# Tuning a minibinder against ZapA

The target was cell division protein ZapA from Paracoccaceae.

Target sequence: MPEVHIAIGGRQFEVACQEGEQPFLESAAAMLDAEAQTMTEQLGRIPESRMLLMAGLLLADKTISMEDRVASLEAEITKLQTQLSDASTKPAQRIEVPVIPAGLSDSLAELAAQAEALAEDMEQAAPA

Starting binder: SPPFRRRLRRIAAMFELLLKLAEEEAANGGGGDDDEAFTEEFVVKFFQILLPRALRDAAAEAQ

Co-folded model of the target and the binder:
């Protein structure tokens, strides 16, 4: 049985593992050690069992929060895909349903005049 | 947001758990005072790490 040496929160552990599993154990220990180090940098040596409990709780909170984030993002993707599908079935309807009030013929005429009279790259038009 | 409120509840539950453990160790005299003592100072630090992390995550999600 190969053995792997891991460090968590300033404490050393030697663990027997199956051949080929050392990198997985090292990666898991590094995650736990990262959380433990955020505590021990200010507090120094924490009793081992409590250090491991607290590091585990910090990591568990991060994991659950990431799961919640993934679920929220998946819901957002579904919603956006539905909105995109609706836009595809109404291609001319990117409309901007401009609510054109009934008394708007003057405004439309003004816009047409602006587009025509200015012709300055179409950026502006003169009223009238 | 519901995920953020759930996270705050979990944080509060973890804080209560750790505080209870620290109080029990102080009251019961804990076995080996040798490598003592899981104290409220460690519990406060736990909260000081976890709460700002939750707030930063919530702010990042709002963007």

All structures and outcomes here were computed, and none was tested experimentally.

## 1. F38L

F38, in the binder's loop, lay against target R50 and M54. Swapping it for leucine was predicted to weaken binding, so the starting design remained the parent. Leucine only grazed those residues, and binder L18 lost touch with target L53 and M54. The smaller side chain probably covered this patch less well than the ring.

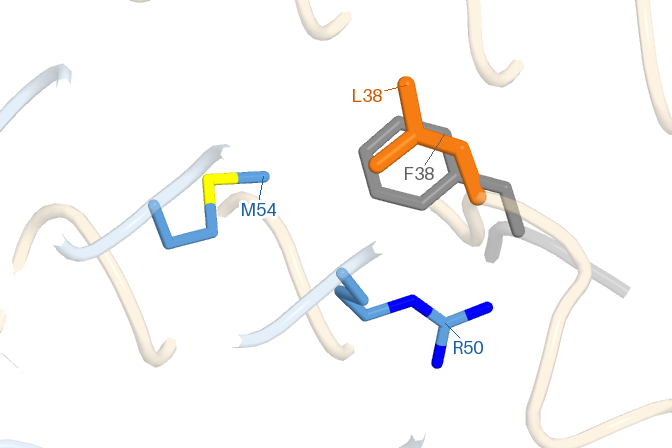
F38L beside target R50 and M54, with the old binder overlaid on the new pose (old side chain gray, new one orange, target residues blue). Here and below, any dashes link polar atoms that lie close in one sampled model; the text goes by what most predictions agree on, which may be fewer bonds.

## 2. E40V and A60E

Neither position, both in the binder's second helix, had a steady target contact. Predicted affinity increased, and this mutant became the parent. The new residues also stayed clear of the target, while binder R10 lost its salt bridge to target D68. The contacts do not explain the gain.

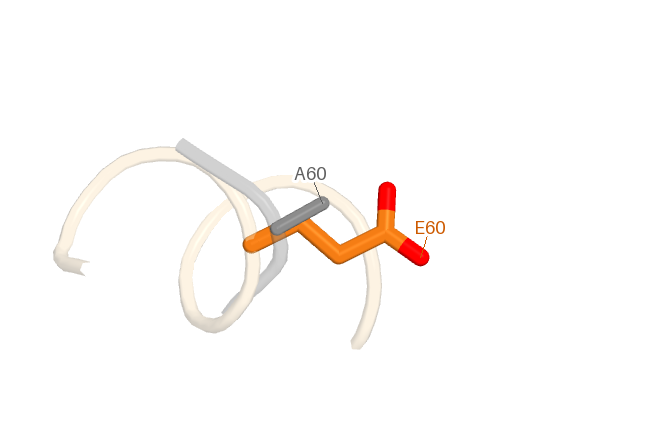
A60E, with no target residue near enough to draw.

## 3. L21E

L21, in the binder's first helix, rested against target R50. The swap was predicted to be harmful and was dropped. Glutamate found no steady partner, the pose shifted, and binder E36 lost its contacts with target R11 and R45. Leucine may suit this spot because it can lie along the nonpolar stem of the arginine.

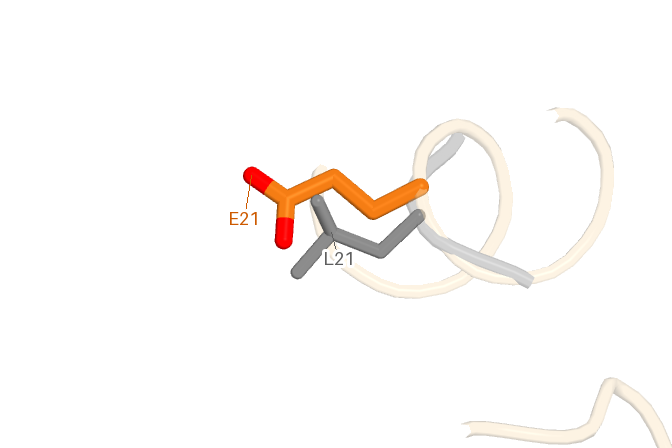
L21E, with the old binder overlaid on the new pose and no target residue close enough to show.

## 4. F42H

F42, in the binder's second helix, touched target L43, I46 and P47. Histidine was predicted to improve binding and was carried forward. It kept L43 and I46, while binder F38 took up P47 and binder F46 gained target M39. A smaller, more polar ring may have let its neighbors settle better.

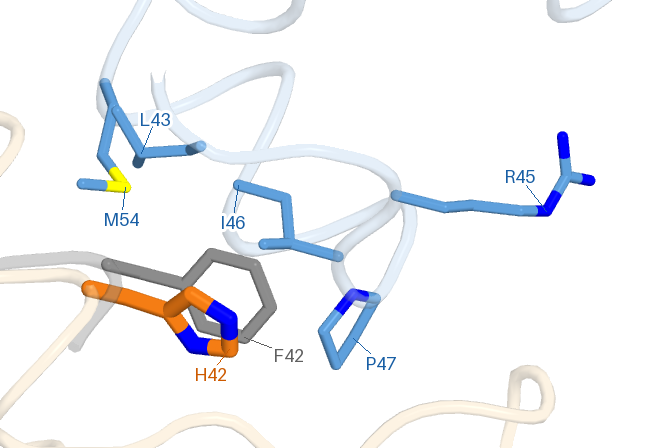
F42H among target L43, R45, I46, P47 and M54.

## 5. L18K, E25Q and E36D

In the binder's first helix, L18 sat against target L53, M54 and L57, and E25 paired with target R50. Loop residue E36 formed salt bridges with target R11 and R45. The predicted effect was strongly negative, and the parent stayed. The mutant could not be placed reliably, so its contacts are unknown. Lysine on a hydrophobic patch is a plausible culprit, though it was not tested alone.

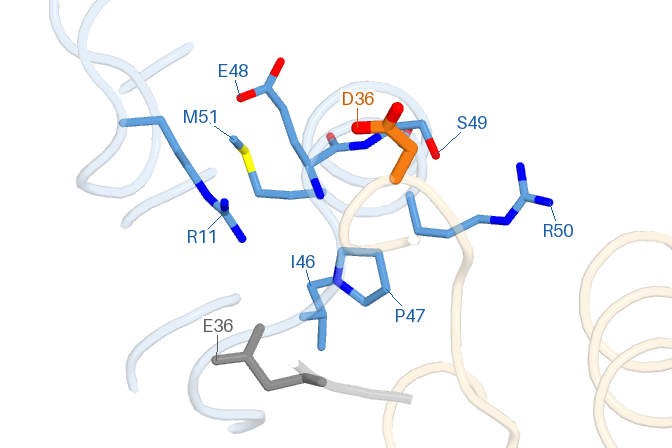
E36D near target R11, I46, P47 and R50, with the mutant overlaid on the parent's pose.

## 6. M14I, A37R and P52S

The binder's first-helix M14 touched target L57, loop residue A37 brushed target P47, and second-helix P52 had no steady contact. Together the swaps were predicted to strengthen binding, making this the new parent. Contacts at these positions were unchanged, and binder I49 lost target T38 and M39. Removing a proline could have steadied the helix, but no single swap can be credited.

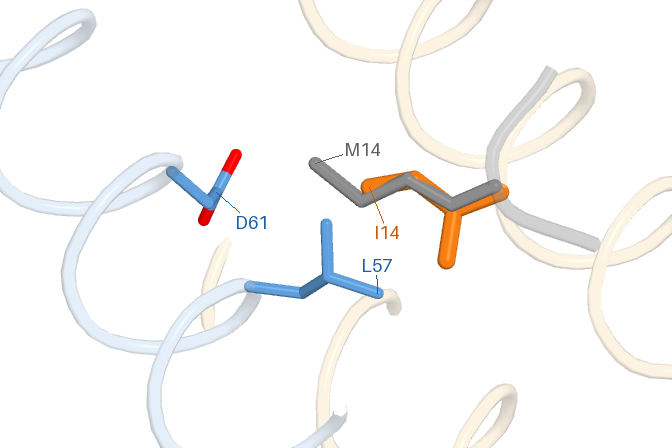
M14I beside target L57 and D61.

## 7. L18K, I49N and R53M

Binder L18 now touched target M54. In the second helix, I49 met target Q42, while R53 formed a salt bridge with target E35 and a hydrogen bond to the backbone of target L58. Predicted affinity decreased sharply, and the mutant was discarded. Its placement was too uncertain to read contacts. L18K was again suspect, although methionine also could not supply R53's polar interactions.

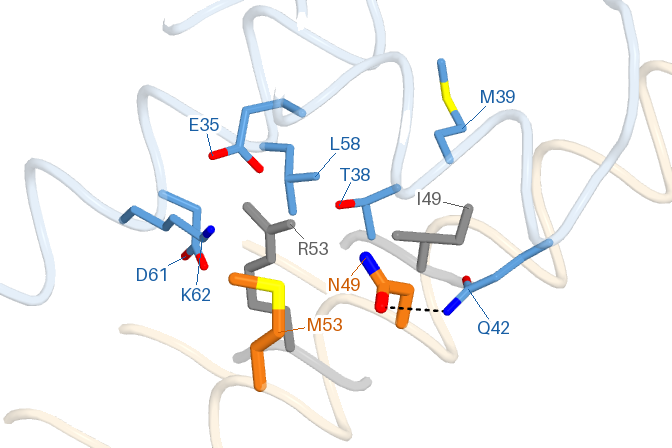
I49N and R53M near target E35, T38, M39, Q42, L58, D61 and K62.

## 8. E36G

E36, in the binder's loop, paired with target R11 and R45 and touched P47. The swap was predicted to be harmless but no help, so the parent was kept. Glycine only skimmed P47, but neighboring binder D35 took over the salt bridges, which probably compensated. Binder E25 also lost its pairing with target R50.

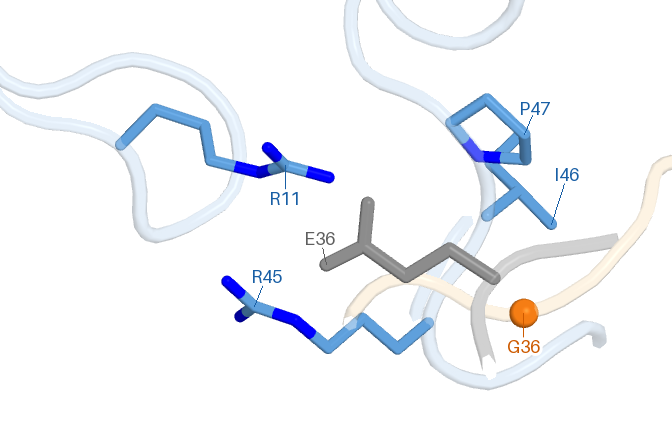
E36G with target R11, R45, I46 and P47.

## 9. E25D and E36N

Binder E25 paired with target R50, and binder E36 with target R11 and R45. Predicted binding was essentially unchanged, as was the choice of parent. Aspartate kept the bridge to R50, whereas asparagine made only glancing contact with target R45, I46 and P47. No replacement salt bridges appeared, suggesting that those of E36 were dispensable.

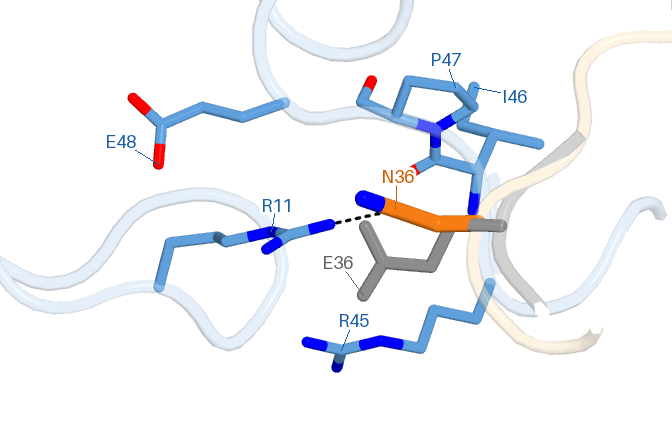
E36N near target R11, R45, I46, P47 and E48.

## 10. L18W and R37I

Binder L18 lay against target M54, and loop residue R37 grazed target P47. The pair was predicted to impair binding severely and was set aside. Isoleucine still grazed P47, and tryptophan spread across target L53, M54 and L57. However, binder I14 lost target L57, and binder F46 lost target M39. The bulky ring may have displaced useful packing, though R37I could also have contributed.

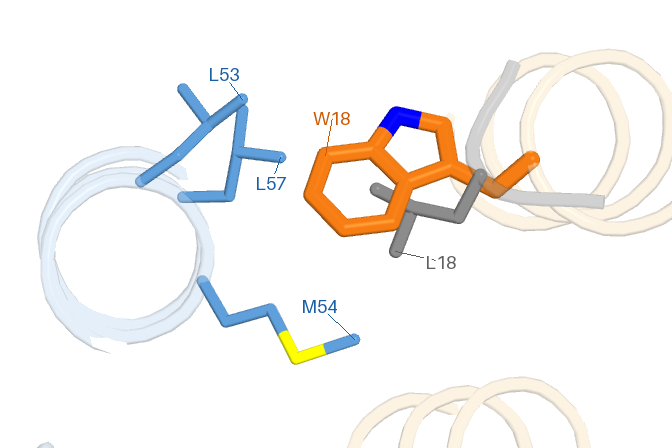
L18W against target L53, M54 and L57.

## 11. E25K, F38G and K45L

Binder E25 paired with target R50, binder F38 covered target P47, R50 and M54, and K45 in the second helix touched target L43. This combination was predicted to be very harmful, leaving the parent in place. Leucine kept L43, but neither lysine nor glycine held a steady contact. Losing the ring probably hurt, as with F38L, and the new lysine may have been repelled by R50.

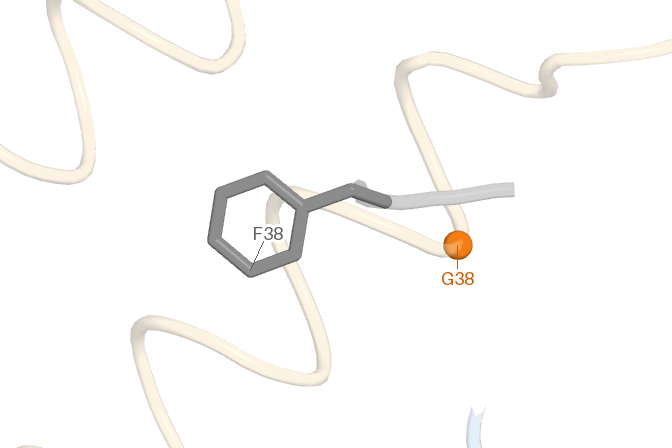
F38G, with the old binder overlaid on the new pose and no target residue within drawing range.

## 12. I14L, L21D and R37P

Binder I14, L21 and R37 touched target L57, R50 and, lightly, P47, respectively. The predicted effect was negative, and the swaps were not kept. Leucine and proline preserved the old contacts, and aspartate formed a salt bridge with R50. Meanwhile binder R10 lost target D61 and S65, and binder L18 lost target M54. As with L21E, an acid may have been a poor substitute for nonpolar packing, though here the other swaps cloud the cause.

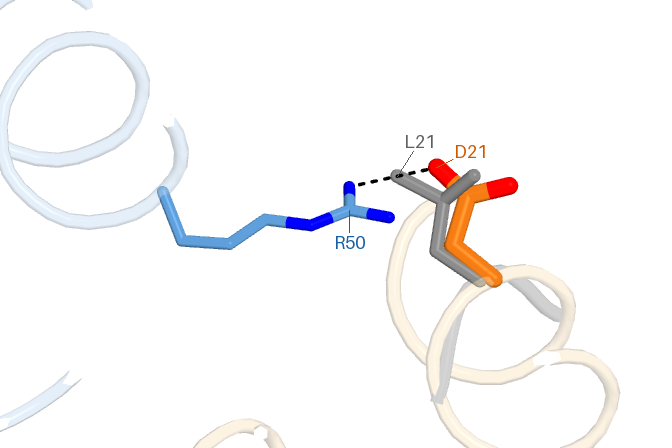
L21D beside target R50, with the old binder overlaid on the new pose.

## 13. I49Q

I49, in the binder's second helix, leaned on target Q42. The swap was predicted to be neutral and was not adopted. Glutamine hydrogen-bonded to target T38 and touched target L58. Binder R53 gained a salt bridge to target D61 but also approached the positive target K62, so gains and costs may have balanced.

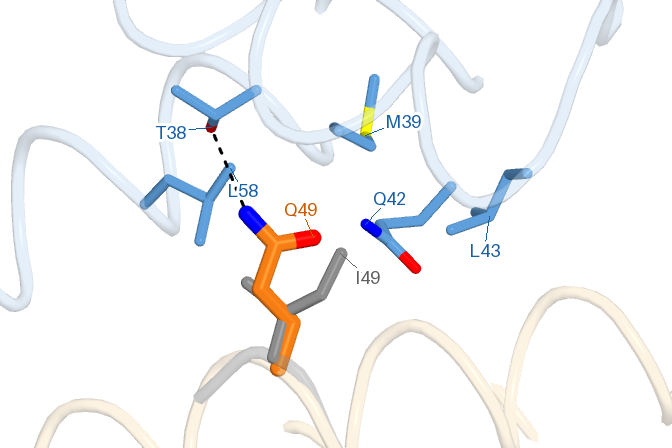
I49Q among target T38, M39, Q42, L43 and L58.

## 14. L18M, K45T and F46I

Binder L18 touched target M54, binder K45 touched target L43, and second-helix F46 spanned target M39, M54 and L58. These swaps were predicted to weaken binding, so the parent stood. The pose shifted, with methionine adding target L53 and threonine adding target Q42, while isoleucine no longer reached M39. The ring may have filled this hydrophobic surface better, but its role was not isolated.

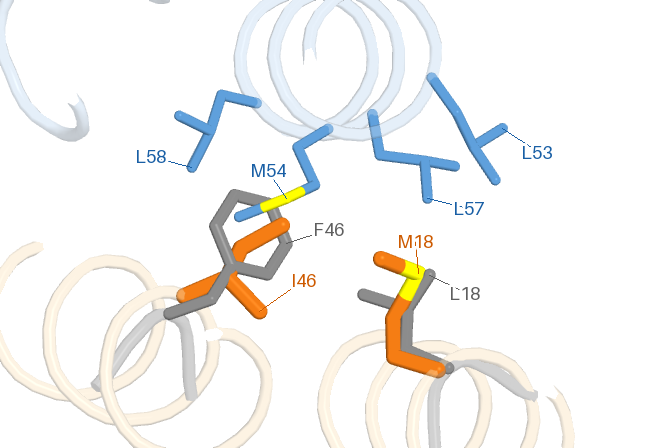
F46I and L18M near target L53, M54, L57 and L58, with the old binder overlaid on the new pose.

## 15. P3K, F38Y and E61P

P3, opening the binder's first helix, touched target D68. Binder F38 covered target P47, R50 and M54, and E61, late in the second helix, met target R69. Predicted affinity decreased, and the mutant was passed over. Lysine added hydrogen bonds to the D68 backbone and target S72, and tyrosine kept the ring's contacts. Proline lost R69, and binder R7 and R10 each gave up a contact with target S65. Proline may have disturbed the helix end, but the cause is unresolved.

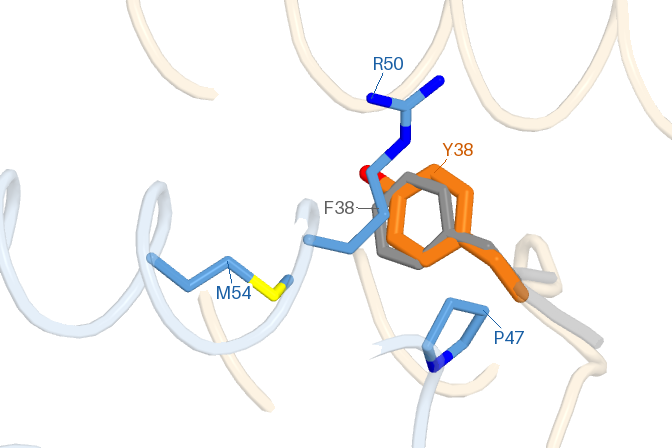
F38Y against target P47, R50 and M54.

## 16. E25D and E36D

Binder E25 paired with target R50, while binder E36 paired with target R11 and R45 and touched P47. The predicted effect was negligible, and the parent was retained. The aspartates preserved those salt bridges, so the shorter acids evidently had enough reach. This makes E36D an unlikely explanation for mutant 5.

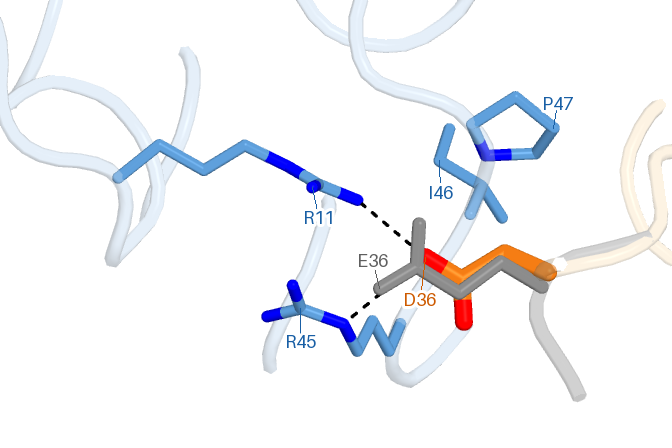
E36D with target R11, R45, I46 and P47, with the old binder overlaid on the new pose.

## What the predictions favor against ZapA

The best design was mutant 6, carrying M14I, A37R, E40V, F42H, P52S and A60E. It had a confidently modelled interface and was predicted to bind far more strongly than the starting binder.

Final binder: SPPFRRRLRRIAAIFELLLKLAEEEAANGGGGDDDERFTVEHVVKFFQILLSRALRDAAEEAQ

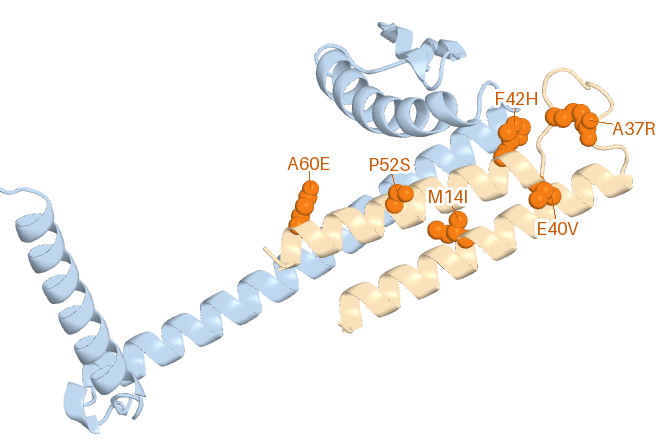
The final complex, with the target pale blue, the binder pale orange and side chains that differ from the start as orange spheres.

The predictions favor a nonpolar center, with binder I14, L18, F46 and L50 covering target M39, M54, L57 and L58. They also favor binder L21 against target R50, binder F38 over target P47, R50 and M54, and histidine over phenylalanine at binder position 42, beside target L43 and I46.

Around that center, binder R6, R7, R10 and R53 met the target's acidic D68, D61 and E35, although these arginines were never swapped alone. Binder position 25 accepted either acid opposite target R50, position 36 tolerated acidic or neutral residues, and position 49 accepted glutamine.

The predictions argue against a smaller side chain at binder position 38 or an acid at 21. From combined swaps, they more tentatively discourage lysine or tryptophan at 18, lysine at 25 and loss of the ring at 46. New contacts alone were no guarantee of better predicted binding.